# Nanobody against uracil-DNA glycosylase from Campylobacter

The chemical problem at this site was its mixture. Greasy helix and loop residues sat next to lysines, arginines and acids, so a binder had to bury hydrophobic side chains without stranding charge. The target was uracil-DNA glycosylase, a DNA repair enzyme that removes uracil from DNA, from an unclassified Campylobacter. The binder was a nanobody, numbered sequentially along the chain shown.

All structures and outcomes here are computed predictions, and none has been tested in the laboratory.

Target sequence: MTKSQIYRLYCYRAFGYKYVDEGFLLEDYDIWFDDLDKLKKELKFCNLCELCKTRNNVLIPSGNENAKIMIVFESPGFSADKNATAYNGQLGEKFFEIFEEVVGVSVKECYTTFLMKCRIPQNRKIDRNLLLKCAPYLSDEIRILKPKAVLSFGELCAKVLLRNDNLPSLDIIHGSLFKDSGITYIPTFGVNFLLSNPSRIDDFKSDLEKIKQSL

Starting nanobody: QVQLVESGGGLVQTGGSLRLSCAASGRTSSINKMGWFRQAPGKEREFVSSIFWSDGSTFYANSVKGRFTISRDNAKNTVYLQMNSLKAEDTAVYYCAALPVIEIGGDTNYGLLYWGQGTQVTVSS

Structure prediction before any mutation:
Amino acid sequence: MTKSQIYRLYCYRAFGYKYVDEGFLLEDYDIWFDDLDKLKKELKFCNLCELCKTRNNVLIPSGNENAKIMIVFESPGFSADKNATAYNGQLGEKFFEIFEEVVGVSVKECYTTFLMKCRIPQNRKIDRNLLLKCAPYLSDEIRILKPKAVLSFGELCAKVLLRNDNLPSLDIIHGSLFKDSGITYIPTFGVNFLLSNPSRIDDFKSDLEKIKQSL
Amino acid sequence: QVQLVESGGGLVQTGGSLRLSCAASGRTSSINKMGWFRQAPGKEREFVSSIFWSDGSTFYANSVKGRFTISRDNAKNTVYLQMNSLKAEDTAVYYCAALPVIEIGGDTNYGLLYWGQGTQVTVSS
């Protein structure tokens, strides 16, 4: 991270930039990193927000750094936080297995990341203050990677990626193609929703078919 | 600017059937999805069903799967909701909704739904 980027991070933390807060979801974020290796190195020891005090591990982005497909989860679950990987556990095994069957691409050829890089404690809500401190990583990842398609899980990921707090519910927008600057964003249902509603797995599979249309 | 007009609501007995229609007019070439929501008195508006305009893929709330069928007529810019095996809990105002094709960063209101005026469905014993 450059000295200028380090200074900007301290300013965000120290002074509560109201202009950044007010435009956070509607405007491009400031550039923190221009290189994924630097981003991952700084992320490994990140302490910008209070979640650093309760996490076991930060979830570092994984997979192919030249991928055409980016996969974005809202936040790490218990297994991901404990094992420092998105690929383990019921969530990773189930959804990635379905992904590979439907899309026909190995998840190792994709780029997997999180909106929030650290596990959210059970009674903590992801609010605007947490997003301000963590979402700029995701913004830089997209700007550097320049994927063709972004698959995102859950309403919060969709709102952040599409920069619109007033998005309709996922019931109507899931699987829709939202285009910006050569990137197609495909929102789908949140992981916990799909686990609690297994009858909606066919809807998730339908959303994955839309990814093929974007490649 | 898309305008949506619902029709086909009414009073029906439990176990009966109704077919709702929603005709779209205006800039209909920009429609990505159309769908149905409903709102019972004192409750929040809830999703019922939707259909992708391009390939006809359909989606249903769990409460209506197997009983309701959504379909479309692209030539008439119309969607239909065939409601069978109606129950008292299906009583609501039914709203048609359209999600336009969206490009982020333009001047359009991306992600915003267009709504019809609603049509009352009442299911009685």
């Amino acid at each position: 991270m450059t000295k200028s980027q380090i200074y900007r991070l301290y300013c965000y933390r120290a002074f509560g930039y109201k202009y950044v807060d007010e435009g956070f979801l509607l405007e491009d974020y400031d550039i923190w990193f221009d290189d994924l290796d630097k981003l991952k190195k700084e992320l490994k020891f990140c302490n910008l927000c209070e979640l650093c005090k309760t996490r076991n591990n930060v979830l570092i982005p994984s997979g192919n750094e030249n991928a055409k497909i980016m996969i974005v989860f809202e936040s790490p679950g218990f297994s991901a936080d404990k094992n420092a990987t998105a690929y383990n556990g019921q969530l990773g095994e189930k959804f990635f297995e379905i992904f590979e069957e439907v899309v026909g691409v190995s998840v190792k050829e994709c780029y997997t990341t999180f909106l929030m890089k650290c596990r959210i404690p059970q009674n903590r809500k992801i609010d605007r203050n947490l997003l301000l401190k963590c979402a700029p990583y995701l913004s830089d990842e997209i700007r550097i990677l320049k994927p063709k398609a972004v698959l995102s899980f859950g309403e919060l990921c969709a709102k952040v990626l599409l920069r619109n707090d007033n998005l309709p519910s996922l019931d109507i927008i899931h699987g829709s193609l939202f285009k910006d600057s050569g990137i197609t964003y495909i929102p789908t249902f949140g992981v916990n929703f799909l686990l609690s509603n297994p009858s909606r797995i066919d809807d998730f599979k339908s959303d994955l078919e839309k990814i093929k249309q974007s490649l | 600017q898309v305008q949506l007009v619902e029709s086909g609501g009414g009073l029906v007995q439990t176990g009966g059937s109704l077919r709702l229609s929603c005709a779209a007019s205006g800039r209909t070439s920009s429609i990505n999805k159309m769908g149905w929501f409903r709102q019972a008195p004192g409750k929040e508006r809830e999703f019922v069903s939707s259909i992708f305009w391009s390939d006809g893929s359909t989606f249903y709330a769990n409460s209506v799967k197997g009983r309701f069928t959504i379909s479309r007529d692209n030539a008439k810019n119309t969607v239909y909701l065939q409601m069978n095996s109606l129950k008292a809990e299906d009583t609501a105002v039914y709203y048609c909704a359209a999600l336009p094709v969206i490009e982020i960063g333009g001047d359009t209101n991306y992600g915003l739904l267009y709504w019809g005026q609603g049509t009352q469905v009442t299911v009685s014993s």

In the starting model, the binder's F59 packed on target H174, D203 and S206, while its K33 reached the backbone of I172 and H174. The third loop (CDR3) covered a greasy strip around target L162, P168, I173 and F178. Each candidate below was built on the working design of that moment.

## I to V at position 102, Y to S at position 110

Both residues sat in CDR3. I102 packed on target F178. Y110 packed on L162, R163 and N164, and its side chain hydrogen-bonded to the backbone of L162 and R163.

Quick pass on the pair: it seems to hurt binding, by prediction, so the starting design remained the working design. Neither new side chain was placed reliably. Serine is much smaller than tyrosine and probably could not replace its packing, though the two mutations were not separated.

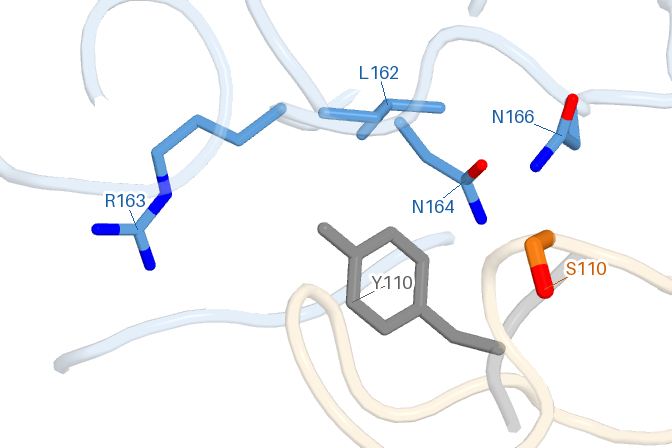
Y to S at position 110, laid onto the earlier pose, near target L162, R163, N164 and N166; old side chain gray, new one orange, target residues blue. In every panel, a dashed line is a polar contact in that particular model; the discussion ignores those that don't recur across predictions.

## L to K at position 99, G to N at position 111

L99 in CDR3 packed on target I173. G111, later in the same loop, made only slight contact with L167, P168 and F178.

When the pair was modelled, the complex with the target was strongly destabilized, and the working design did not change. The model gave no trustworthy placement for either residue. A likely reason is that K99 brought a positive charge to a spot where leucine had met greasy I173.

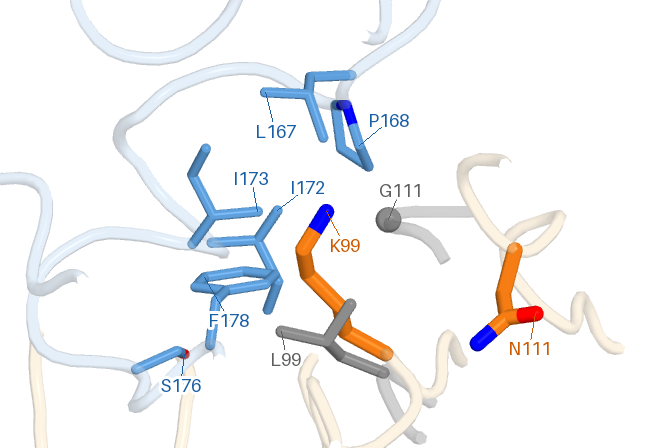
L to K at position 99 and G to N at position 111, laid onto the earlier pose, near target I173, L167, P168 and F178.

## Y to L at position 110, L to Y at position 112

Y110 still held its contacts with L162, R163 and N164. L112, two positions on, only grazed target N166 and P168.

For this binder, the pair was predicted to hinder binding badly, and the working design stayed put. The new contacts could not be read with confidence. Leucine has no polar group with which to replace the tyrosine's side-chain hydrogen bonds, which may be part of the loss.

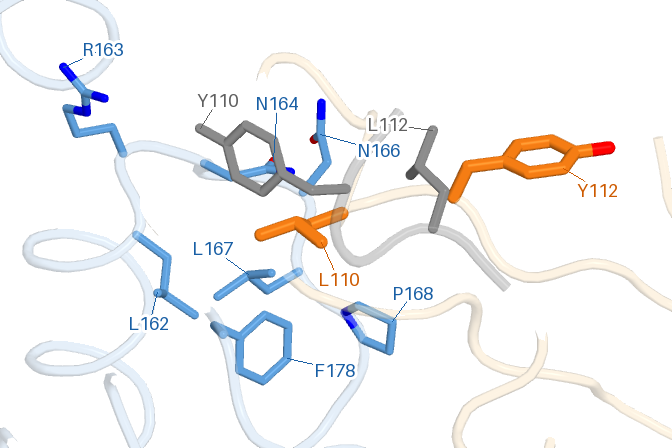
Y to L at position 110 and L to Y at position 112, laid onto the earlier pose, near target L162, R163, N164 and P168.

## F to P at position 59, G to Y at position 111

F59, in the second loop (CDR2), packed on H174, D203 and S206. G111 lay lightly against L167, P168 and F178.

Applied to this binder, the pair is predicted to be severely detrimental to binding the target, so the candidate was dropped. Neither residue had a dependable position. Proline lacks the aromatic ring that F59 used for packing, a plausible cause, but the bulky Y111 may have contributed.

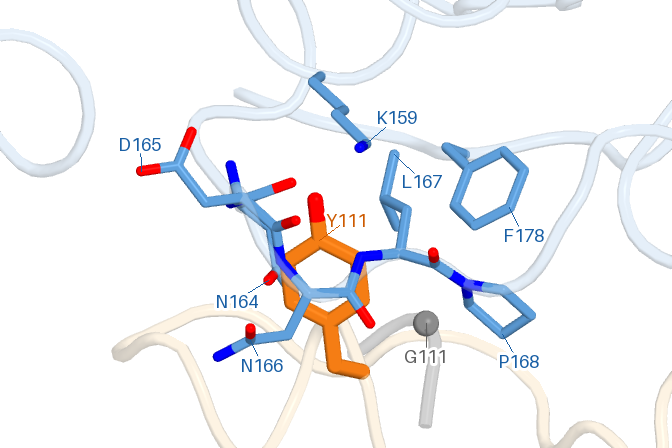
G to Y at position 111, laid onto the earlier pose, near target N166, L167, P168 and F178.

## N to D at position 32, I to V at position 102, N to R at position 109

N32, in the first loop (CDR1), brushed target S176 and L177. I102 packed on F178, and N109 in CDR3 had no lasting contact.

Quick pass on the trio: it seems to help binding, by a wide predicted margin, and this candidate became the working design. D32 hydrogen-bonded to S176. V102 still packed on F178 and added a backbone hydrogen bond with K179, while R109 lightly touched R163 and N164. Y110 lost its backbone bond to N164. The polar D32–S176 pairing probably helped, but the shares of the three mutations are unknown.

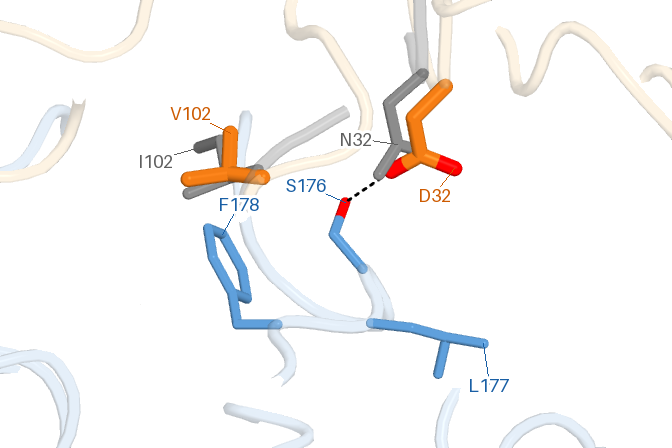
N to D at position 32 and I to V at position 102, near target S176, L177 and F178.

## F to Y at position 59, E to N at position 103

F59 kept its place on H174, D203 and S206. E103 in CDR3 packed on target K179.

When the pair was modelled, the complex was heavily destabilized, and the working design was kept. No new contact was clear enough to interpret. N103 gave up a negative charge beside K179, which may have cost something; so may the hydroxyl that Y59 added.

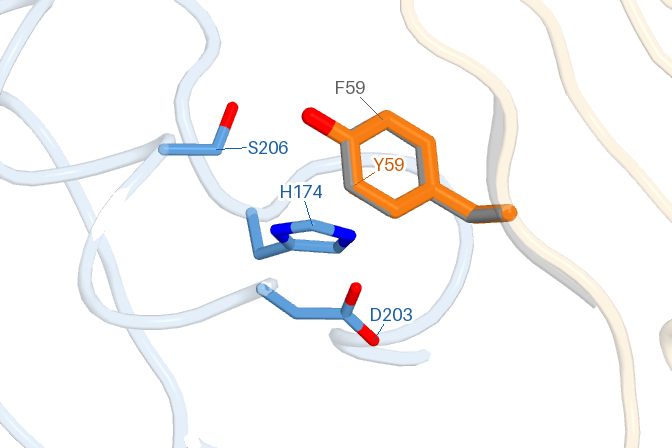
F to Y at position 59, laid onto the earlier pose, near target H174, D203 and S206.

## S to A at position 57, F to R at position 59

S57 in CDR2 made a passing contact with target S206, beside the F59 packing on H174, D203 and S206.

For this binder, the pair was predicted to hinder binding strongly, and it was not carried forward. The modelled positions were too uncertain to read. Arginine is charged and has no aromatic ring, so it probably could not reproduce the phenylalanine's packing.

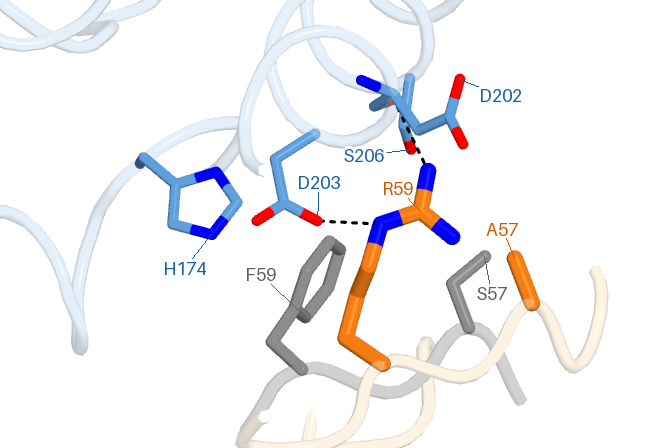
S to A at position 57 and F to R at position 59, near target H174, D203 and S206.

## S to R at position 54, F to W at position 59, I to L at position 104

S54 in CDR2 grazed target K210, and F59 packed as before. I104 in CDR3 packed on L162, F178, K179, D180 and Y185, with a backbone hydrogen bond to K179.

Applied to this binder, the trio is predicted to be highly detrimental to binding the target, and the working design was unchanged. R54 found no steady partner. W59 moved to D171, F189, R200 and D203, leaving H174 and S206. L104 kept the backbone bond but packed only on D180. The lost packing at 59 and 104 likely outweighed new hydrogen bonds from T108 and Y110.

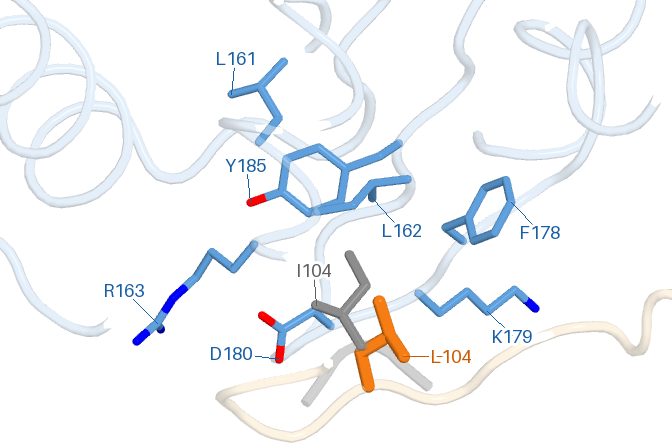
I to L at position 104, near target L162, F178, K179, D180 and Y185.

## F to L at position 59, R to E at position 109

F59 held the same three target residues, and R109 lightly touched R163 and N164.

Quick pass on the pair: it seems to hurt binding, and greatly so by prediction; the working design stood. Neither replacement was confidently placed. Leucine is greasy but not aromatic, so a lost ring may matter, although the charge reversal at 109 cannot be excluded.

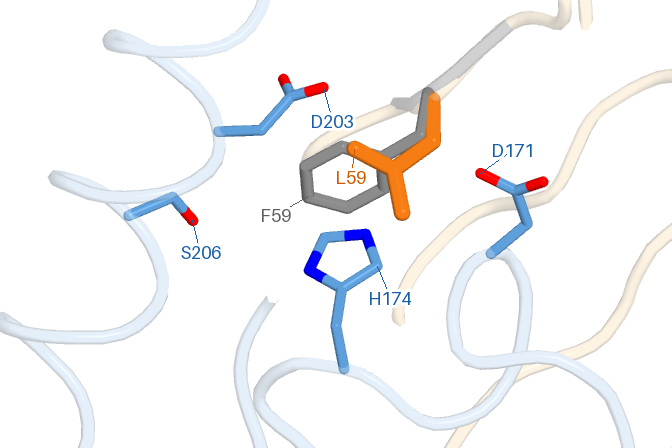
F to L at position 59, laid onto the earlier pose, near target D171, H174, D203 and S206.

## K to H at position 33, L to W at position 112

K33 in CDR1 packed on target I172 and hydrogen-bonded to the backbone of I172 and H174. L112 now packed on P168 and F178.

When the pair was modelled, the complex was severely destabilized, and neither mutation was retained. The new contacts were unresolved. Histidine is shorter than lysine and may not have reached the same backbone partners.

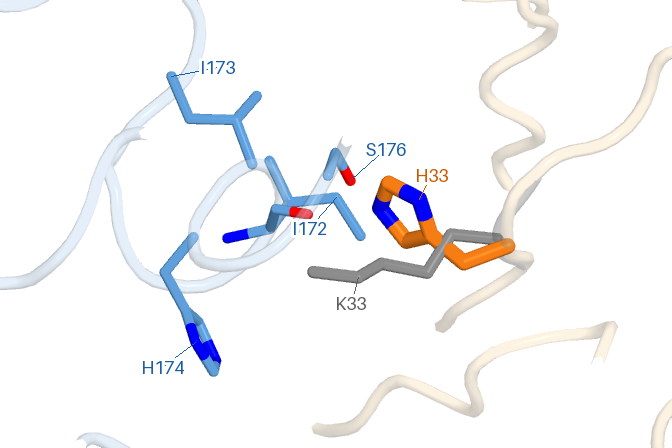
K to H at position 33, laid onto the earlier pose, near target I172, I173, H174 and S176.

## Y to S at position 110, L to W at position 112

In the working design, Y110 no longer had a steady target contact, while L112 packed on P168 and F178.

For this binder, the pair was predicted to help binding, a plain gain, and it became the working design. W112 spread over L162, N164, L167, P168 and F178; S110 only skimmed N166. N62 gained a hydrogen bond to S199, while F47, V102 and T108 each lost a contact. The larger aromatic surface of tryptophan is the likeliest reason, though the pair was not split.

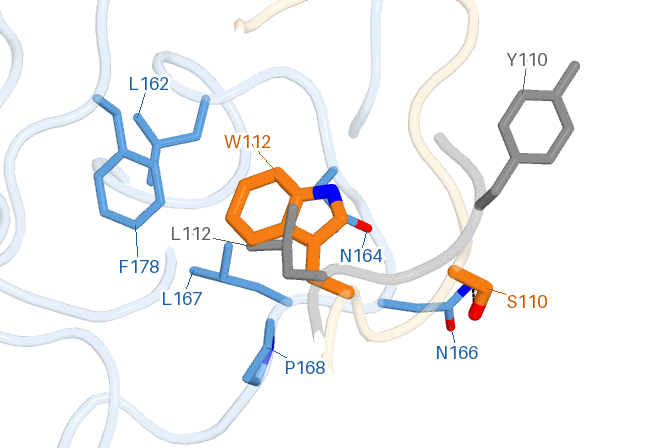
Y to S at position 110 and L to W at position 112, near target L162, N164, L167, P168 and F178.

## F to E at position 52, F to L at position 59

F52 in CDR2 packed on target G175, S176 and K210. F59 remained on H174, D203 and S206.

Applied to this binder, the pair is predicted to be very detrimental to binding the target, so the working design was retained. Neither side chain had a reliable pose. The loss of the ring at 59 is a reasonable suspect, but the contacts do not settle it.

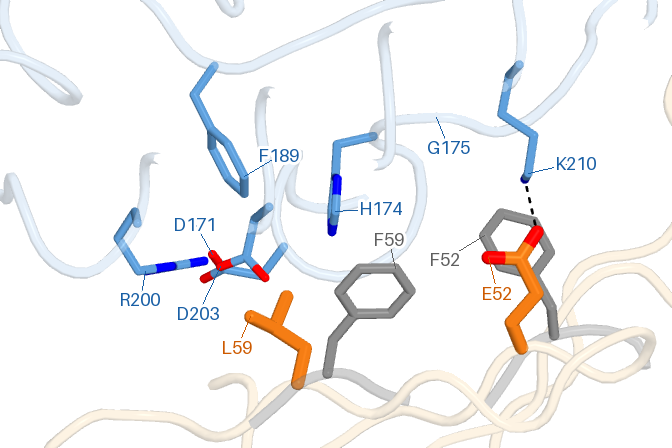
F to E at position 52 and F to L at position 59, near target H174, G175, D203 and K210.

## F to W at position 59, S to N at position 110

F59 packed as before, and S110 lightly touched N166.

Quick pass on the pair: it seems to hurt binding, with a large predicted loss, and the working design was left alone. W59 packed on H174 and D203 and hydrogen-bonded to both, but lost S206. N110 had no steady contact, and N62 lost its bond to S199. These changes do not fully explain so large a drop; tryptophan's extra size may have been poorly tolerated.

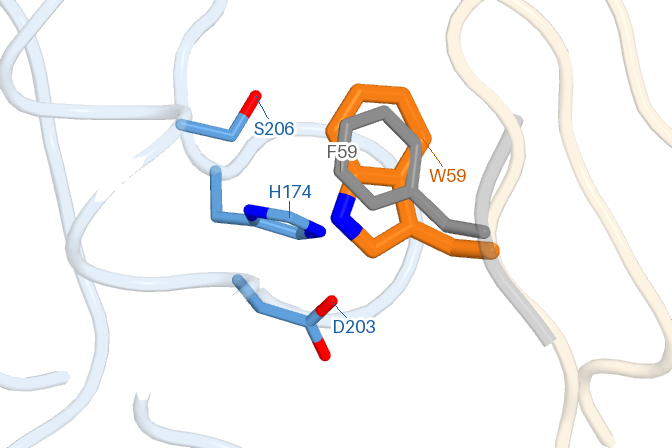
F to W at position 59, near target H174, D203 and S206.

## F to D at position 52, D to V at position 107

F52 packed on G175, S176 and K210. D107 in CDR3 had no steady target contact.

When the pair was modelled, the complex with the target was stabilized, a plain gain, and this candidate became the working design. D52 formed a salt bridge with K210. V107 packed on L25, E27 and R163, with a backbone hydrogen bond to E27. G105 and T108 gained backbone bonds nearby, while K33 lost its packing on I172. Opposite charges at 52 and K210 offer a sensible explanation, but V107 may deserve as much credit.

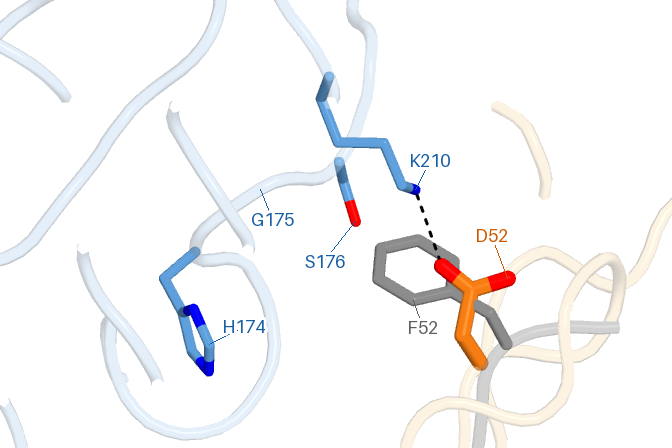
F to D at position 52, near target H174, G175, S176 and K210.

## L to M at position 99, S to A at position 110

L99 packed on I173, and S110 now made a backbone hydrogen bond to N164.

For this binder, the pair was predicted to hinder binding greatly, and the working design was not replaced. Neither residue was placed with confidence. Both mutations were modest in chemistry, and the contacts do not explain the size of the loss.

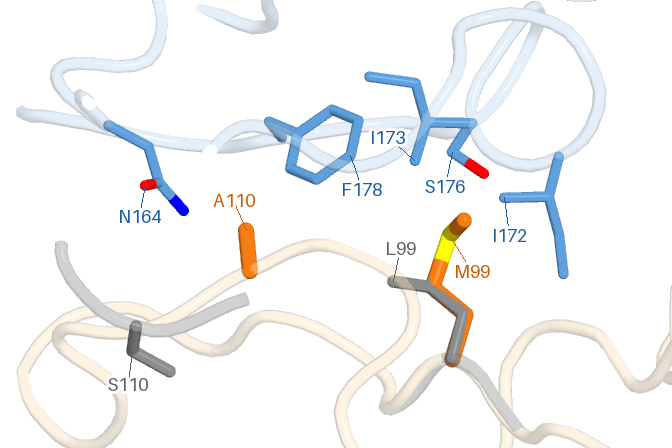
L to M at position 99 and S to A at position 110, laid onto the earlier pose, near target I173, N164 and F178.

## The final design

The best design overall was the one that introduced D52 and V107. It also carried D32, V102, R109, S110 and W112, and was predicted to bind far better than the start.

Final nanobody: QVQLVESGGGLVQTGGSLRLSCAASGRTSSIDKMGWFRQAPGKEREFVSSIDWSDGSTFYANSVKGRFTISRDNAKNTVYLQMNSLKAEDTAVYYCAALPVVEIGGVTRSGWLYWGQGTQVTVSS

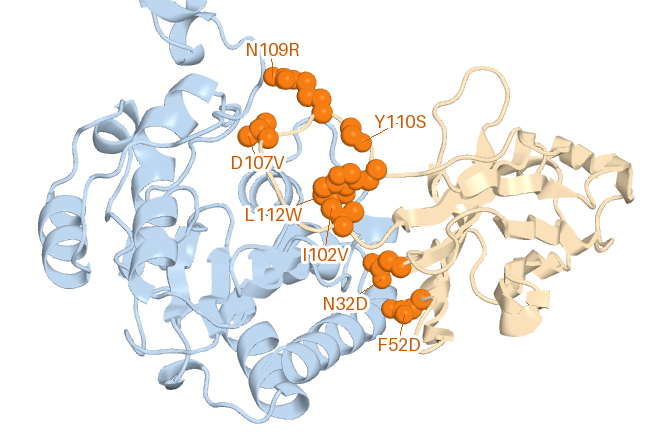
The whole final complex, with the target pale blue, the binder pale orange and the side chains that differ from the start shown as orange spheres.

## What this target wants from a binder

The predictions favored phenylalanine at binder position 59, against target H174, D203 and S206. Proline, tyrosine, arginine, leucine and tryptophan all appeared in candidates with large predicted losses. Each came with another mutation, so the case is strong but not isolated.

Around target L162, P168, I173 and F178, the predictions favored greasy side chains: L99, V102, I104, W112 and L113. Both replacements at 99 fell in poor candidates, one charged and one not. W112 failed alongside H33 but succeeded alongside S110, which points suspicion at the loss of K33. Position 110 depended on its surroundings: serine did poorly early and well later, beside W112. G111 was best left alone, since asparagine and tyrosine both accompanied large losses.

Charge was favored where it met a partner. In the final model, D52 paired with target K210, and R109 with D21 and D165. D32 bonded to S176, and K33 still held the backbone of I172 and H174. The things to avoid were a charge against the greasy strip, a positive residue near K210, and any swap at 59 made because it looked similar.